Biochemist: This site on a DsrE family protein mixes small hydrophobic side chains and exposed backbone with both acidic and basic residues. How can a nanobody cover the greasy parts while satisfying the polar groups around them?

The target sequence is: MANIFMKSSWGSDDPTRAAMVFGHGNALARAGHSIRIFLVGEAAPLAIEAVRASLFPVGWPSLAEQWRECVALGVDILVCDACRQARGVTPESIKDSGARIGTPADFVAGVEWSDKIVAE

The starting nanobody is: QWQLVESGGGLVQAGGSLRLSCTASGFTISDYMTAWYRQTAGNEREWVAFILSSGKTDYAKSVKGRFTISRDNAKNTVYLQMNSLKPEDTAVYYCATRMEDSDGVRRLHWGQGTPVTVSS

Predicted complex (target, then binder):
């Protein structure tokens, strides 16, 4: 059992890559690890339900389905505050997604908390 | 000192209904995500439903349309209304909240469970 910090910057620009952090995070959480996912850049709009509902990876379950599993498994999802503001992602959308807003201090805390880091 | 206590379990015939309660003490339950899980002997806990702090809900495919999660803020309680029960729904039902620990990490915190038996 390990503390695993994961980072992803993929969103609508590459639906398959966008899904990988959640698919891998879900697999690791099912294996009994503590998972924190930090979403930056183009991944920030994934906190919007309509965006998740529109993204279908090649060969993976839908983004909406994989996000829902993360929430159900208790995975801690953070969305970069600067990235979400730049893209018009509201705090309400983030709260409704089951994620929370993350700051640079939260990123540092995540790295320091982790035993392992996975970047997508 | 915070605590979650499940109640409302029991024996019911197939096709019947039960309402489970998850009552919080020491914290305000509506500030956090609360979920129901169930576990049969020799198996892993299975997610059933969640209600986010925003009030948004979601369900496992196996119970969608039959189970309803809800929250009564005045009673500091989350409910699981279980209708059209099947023998396959027999399990110990647990509630959990996703709360932030002293190290800043959000983790699931569990109640003690309430057993449900559905006889054919």
């Amino acid at each position: 059992m390990a503390n695993i910090f994961m980072k992803s910057s993929w969103g609508s620009d590459d639906p398959t890559r966008a899904a990988m952090v959640f698919g891998h995070g879900n697999a690791l959480a099912r294996a009994g690890h503590s998972i924190r996912i930090f979403l930056v850049g183009e991944a920030a709009p994934l906190a919007i339900e309509a965006v998740r509902a529109s993204l279908f990876p090649v060969g993976w379950p839908s983004l909406a389905e994989q996000w829902r599993e993360c929430v159900a498994l208790g995975v801690d999802i953070l969305v970069c505050d600067a990235c979400r503001q730049a893209r018009g992602v509201t705090p309400e959308s983030i709260k409704d997604s089951g994620a929370r807003i993350g700051t640079p201090a939260d990123f540092v805390a995540g790295v320091e908390w982790s035993d392992k880091i996975v970047a997508e | 000192q915070w605590q979650l206590v499940e109640s409302g379990g029991g024996l019911v015939q197939a096709g019947g209904s039960l309402r489970l309660s998850c009552t919080a003490s020491g914290f305000t339950i509506s500030d956090y995500m609360t979920a129901w899980y169930r576990q049969t002997a020799g198996n892993e806990r299975e997610w059933v439903a969640f209600i986010l702090s925003s009030g948004k809900t979601d369900y496992a495919k196996s119970v969608k349309g039959r189970f309803t999660i809800s929250r009564d803020n005045a009673k500091n309680t989350v409910y699981l209304q279980m209708n059209s029960l099947k023998p396959e729904d027999t399990a110990v039902y647990y509630c959990a909240t996703r709360m932030e620990d002293s190290d800043g990490v959000r983790r699931l915190h569990w109640g003690q469970g309430t057993p449900v038996t559905v006889s054919s």

Structural biologist: The structures and effects I describe come from a computational model, so they are plausible but untested by experiment. Numbering is sequential along each chain, without an antibody scheme. Initially, the binder's M33, W47 and F50 cover a target helix bearing R68, V71 and A72. CDR2 also reaches target E49 and D96, while CDR3 runs past G74 toward W113. Each candidate is built on the best design so far, the template, and compared with it.

Biochemist: What happens with K56W and R106Q together?

Structural biologist: In CDR2, K56 forms a salt bridge with target E49 and rests against D96. In CDR3, R106 lies against target D76 and the like-charged R100. The pair is predicted to be strongly deleterious. No reliable pose emerges, so I cannot describe new contacts or blame either change.

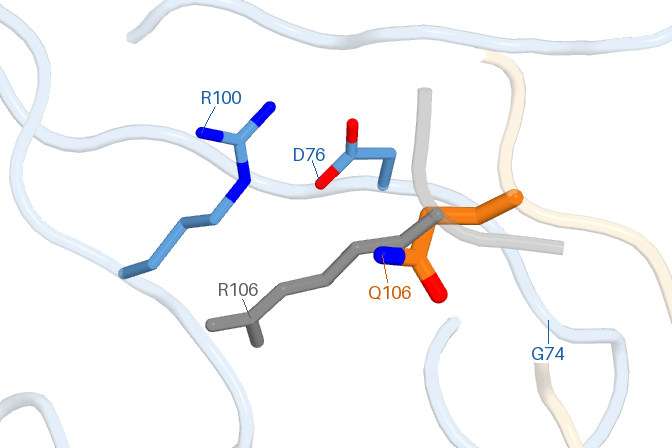
R106Q beside target G74, D76 and R100, with the old side chain gray, the new one orange and target residues blue. These views use one predicted model apiece and draw its polar contacts as dashes; the text follows the consensus of the predictions, so the two can differ.

Biochemist: And D58Y, in CDR2?

Structural biologist: D58 lies against target R68 and pairs with its charge. The change is predicted to be neutral and is not kept. Tyrosine still touches R68 and hydrogen bonds to the target's D96 backbone. Binder L52 gains contact with D96, and binder K61 pairs with target E65. These gains may just offset the lost salt bridge.

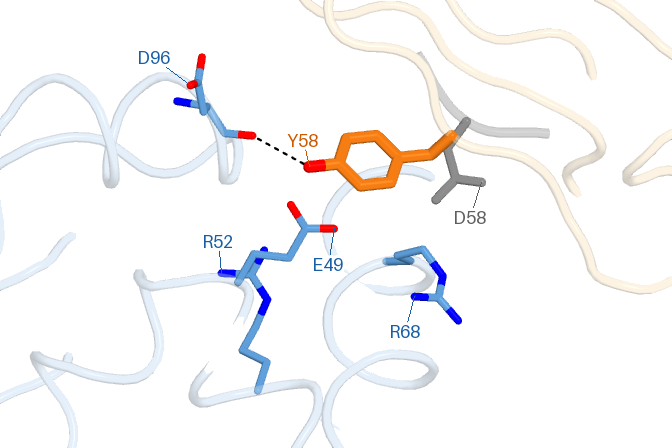
D58Y among target E49, R52, R68 and D96.

Biochemist: What about S53Q in CDR2 with D103A in CDR3?

Structural biologist: S53 only grazes target K95, as D103 does target W113. Predicted binding is reduced. The replacements make equally faint contacts, so the cause is unclear, although binder R106 no longer rests on target R100.

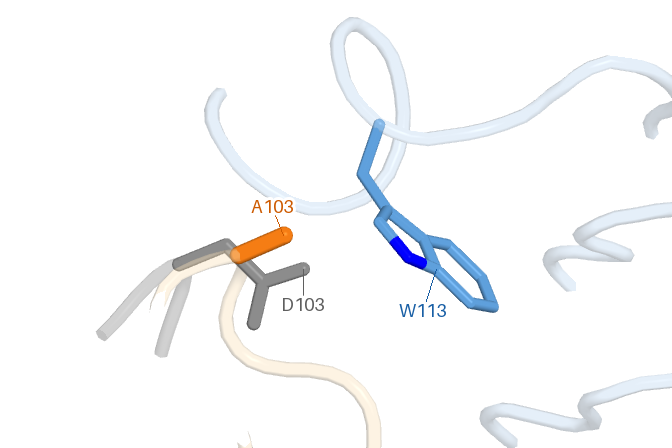
D103A near target W113.

Biochemist: Suppose the only change is K56N.

Structural biologist: That replaces the lysine paired with target E49, and is predicted to destabilize the complex. Asparagine hydrogen bonds to the target's D96 backbone, but a short, neutral amide probably cannot make up for lysine's reach and charge.

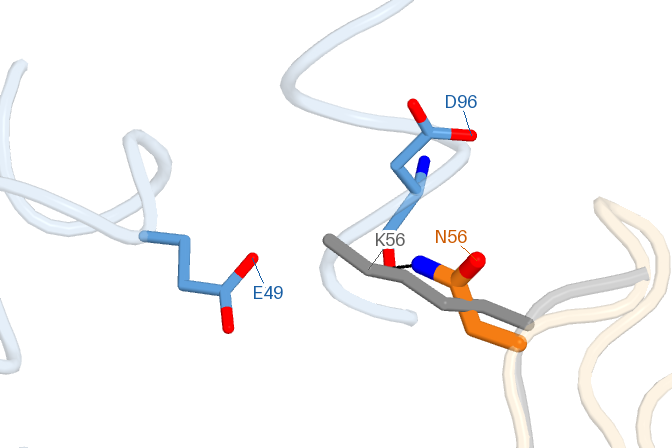
K56N with target E49 and D96.

Biochemist: What if D58Y is combined with V105T?

Structural biologist: D58 pairs with target R68, and V105, in CDR3, leans on target W113. Predicted binding is greatly improved, and this becomes the template. Y58 makes the same contacts as before, T105 hydrogen bonds to W113, and binder R106 gains a salt bridge to target D76. Threonine is close to valine in shape but offers the indole a polar partner. Since D58Y alone is neutral, V105T appears decisive, though it may need the tyrosine present.

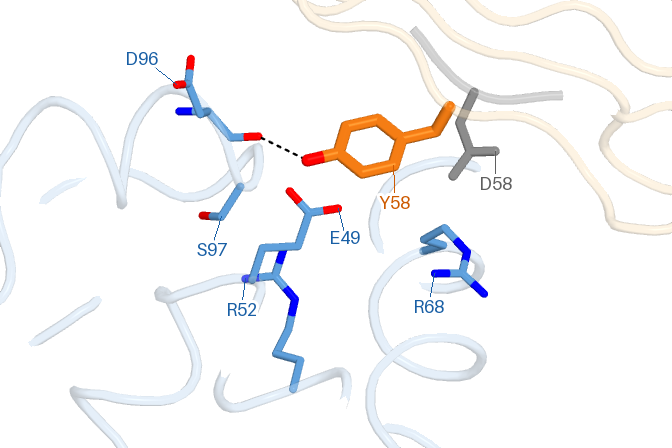
D58Y surrounded by target E49, R52, R68, D96 and S97.

Biochemist: How does that template respond to L52S with R106N?

Structural biologist: L52, in CDR2, covers target D96 and G98, while R106 pairs with target D76 and touches R100. The changes are predicted to destabilize the complex severely, leaving no trustworthy pose. Shortening both side chains may remove support from two loops at once, but their effects cannot be separated.

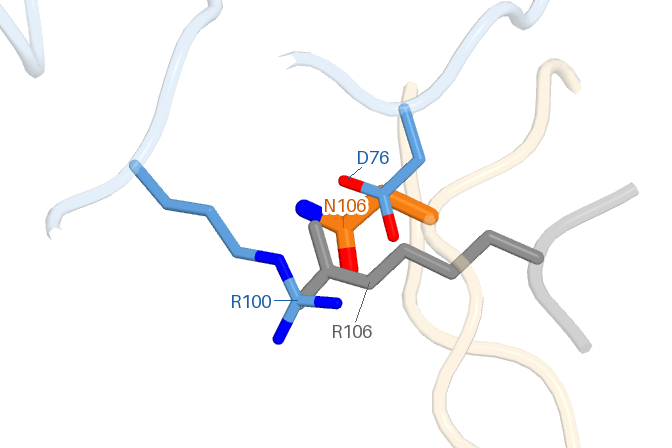
R106N next to target D76 and R100.

Biochemist: What does S54G do in CDR2?

Structural biologist: S54 touches target K95 and hydrogen bonds to D96. Predicted binding is essentially unchanged, and the template stays. Glycine merely brushes K95, but a new hydrogen bond from binder R107 to target S34 may compensate.

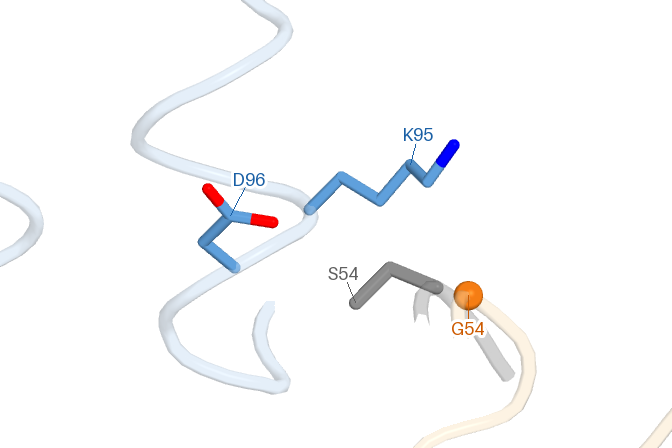
S54G beside target K95 and D96.

Biochemist: And reversing a charge with R106E?

Structural biologist: R106 sits near both charges on the target, pairing with D76 while close to R100. The reversal is predicted to be deleterious. Glutamate still touches D76, putting two carboxylates together, so repulsion probably replaces attraction.

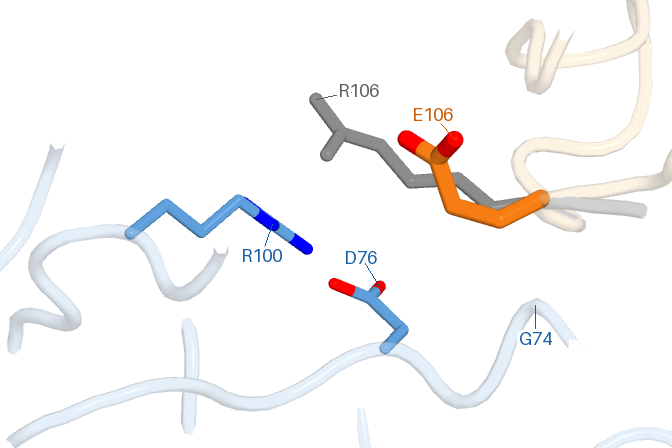
R106E with target G74, D76 and R100.

Biochemist: What about the same reversal next door, R107E?

Structural biologist: R107 rests against target M1. Here predicted binding is sharply reduced. Glutamate finds no lasting partner, binder W47 loses target R68, and binder R106 loses its bridge to D76. The effect seems to spread well beyond one local contact.

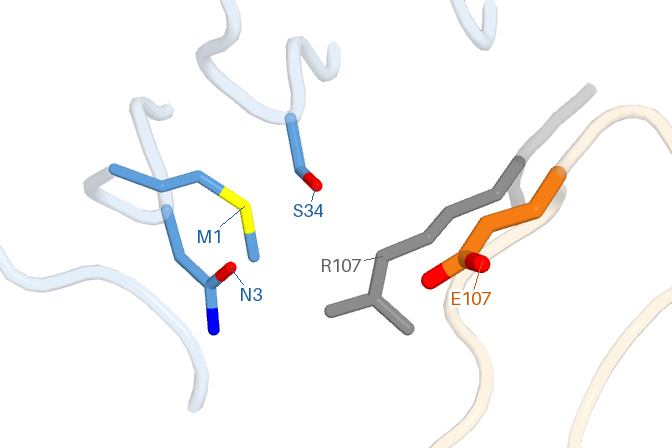
R107E near target M1, N3 and S34.

Biochemist: How does G104L fare in that loop?

Structural biologist: In this template, the G104 backbone hydrogen bonds to target R36. Leucine is predicted to destabilize the complex. That bond survives, though binder W47 loses contact with target R68. The local contacts offer no explanation; perhaps the loop benefits from glycine's conformational freedom.

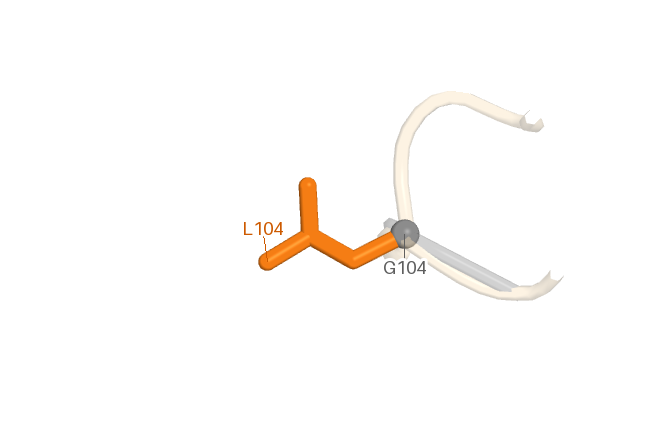
G104L, with no target residue close enough to be drawn.

Biochemist: Take M33I and S54N together.

Structural biologist: M33, in CDR1, lies over target V71 and A72, while S54 meets target K95 and D96. This candidate is predicted to be highly deleterious. Isoleucine only skims V71 and G98, and asparagine keeps the D96 hydrogen bond but loses K95. Among other shifts, binder K61 loses target E65. A branched side chain may lack methionine's reach, but neither change is isolated.

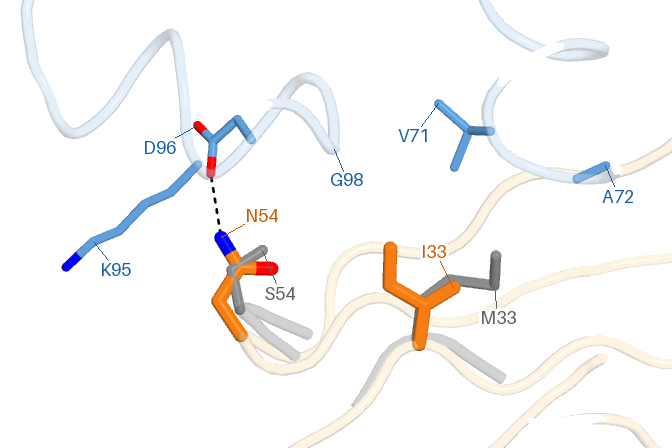
S54N and M33I with target V71, A72, K95, D96 and G98.

Biochemist: What follows from Y58H with T105V?

Structural biologist: Y58 touches target R68 and bonds to the D96 backbone, and T105 bonds to target W113. Predicted binding is greatly reduced. Histidine and valine still touch R68 and W113 respectively, but both hydrogen bonds vanish, as does binder L52's contact with D96. Simple packing appears insufficient at one or both positions.

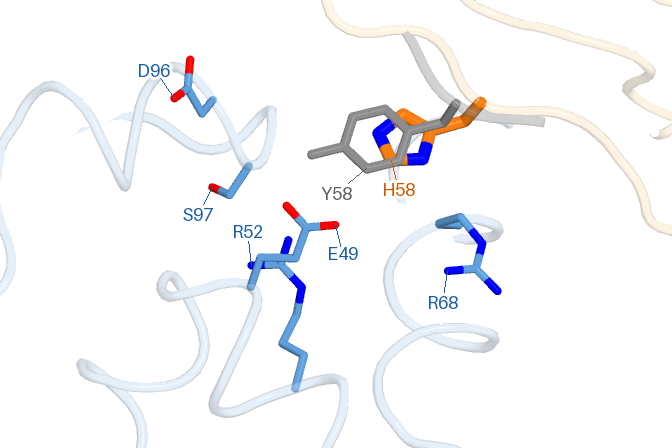
Y58H among target E49, R52, R68, D96 and S97.

Biochemist: And R107G?

Structural biologist: Removing the side chain that meets target M1 is predicted to destabilize the complex markedly. Glycine makes only glancing contact with target G74. Since glutamate also fares badly, arginine's length or positive charge may help position CDR3, although the M1 contact hardly explains so large an effect.

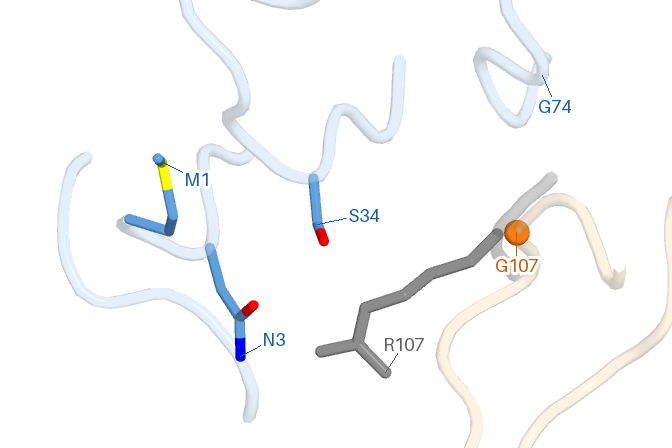
R107G near target M1, N3, S34 and G74.

Biochemist: What about an aromatic ring through K56Y?

Structural biologist: K56 still pairs with target E49 and lies along D96. The change is predicted to be strongly deleterious. Tyrosine preserves the D96 contact but not the salt bridge. Together with the asparagine result, this suggests that the positive charge matters.

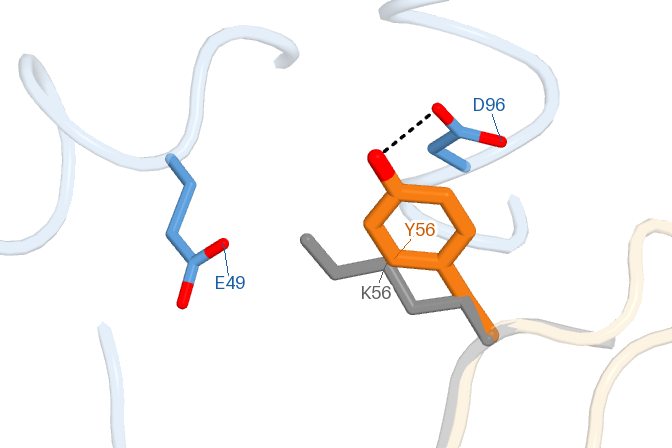
K56Y beside target E49 and D96.

Biochemist: What does R98Q do in CDR3?

Structural biologist: R98 touches target G74 and hydrogen bonds to the backbone of target V75 and G98. Glutamine is predicted to be beneficial and joins the template. It lies against G74 and bonds to that residue's backbone, although binder R106 loses its bridge to D76. A compact, neutral amide may satisfy this stretch of backbone at a lower cost in shedding water.

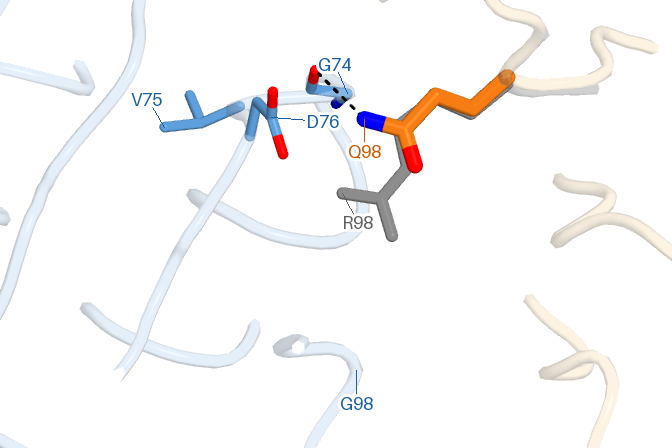
R98Q with target G74, V75, D76 and G98.

Biochemist: With Q98 in place, how does S54G behave?

Structural biologist: S54 again contacts target K95 and D96, but this time predicted binding is reduced. Glycine scarcely reaches D96. Binder Q98 and D103 gain hydrogen bonds, while binder Y37 and Y58 lose theirs to the backbone of target L73 and D96, and binder W47 loses R68. A change tolerated in one template can apparently be costly in another.

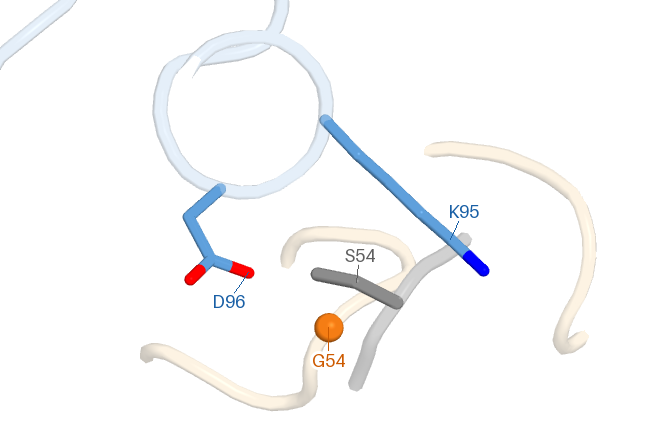
S54G next to target K95 and D96.

Biochemist: And E100L, in CDR3?

Structural biologist: E100 has no persistent target contact. The change is predicted to stabilize the complex and is kept. Leucine only brushes target D76 and R100. Binder Q98 moves from target G74 to bond with the V71 and A72 backbone, binder R106 settles against G74, and Y37 loses its L73 bond. The benefit may come from that rearrangement or from removing a negative charge near D76.

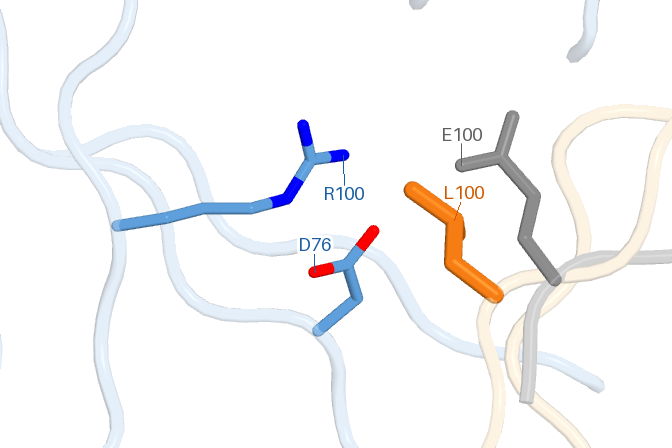
E100L near target D76 and R100.

Biochemist: Which design comes out best overall?

Structural biologist: The one carrying D58Y, R98Q, E100L and V105T. Its predicted binding is greatly improved over the start, and its interface is modelled with confidence.

Its sequence is: QWQLVESGGGLVQAGGSLRLSCTASGFTISDYMTAWYRQTAGNEREWVAFILSSGKTYYAKSVKGRFTISRDNAKNTVYLQMNSLKPEDTAVYYCATQMLDSDGTRRLHWGQGTPVTVSS

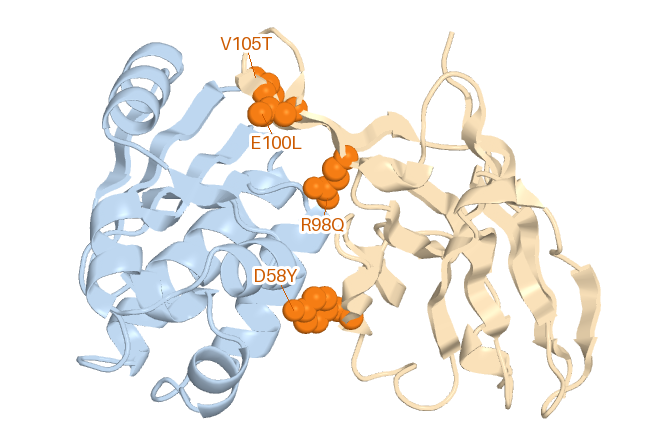
The whole final complex, with the target pale blue, the binder pale orange and side chains that differ from the start as orange spheres.

Biochemist: So what does this target want from a binder?

Structural biologist: The favored models cover target R68, V71 and A72 with hydrophobic binder residues M33, W47 and F50, while binder Y37 and Q98 hydrogen bond to that helix's backbone. Y37, W47 and F50 are never varied, so their roles rest on contacts alone.

Around that center, the predictions favor matched polar partners: lysine at binder position 56 for target E49, serine at 54 and tyrosine at 58 for target D96, with L52 alongside, and threonine at 105 for target W113. In CDR3 they also prefer uncharged glutamine at 98 and leucine at 100, glycine at 104, and arginines at 106 and 107. They disfavor losing the charge at 56, placing acids at 106 or 107, stripping the side chain from 107, or adding bulk at 104.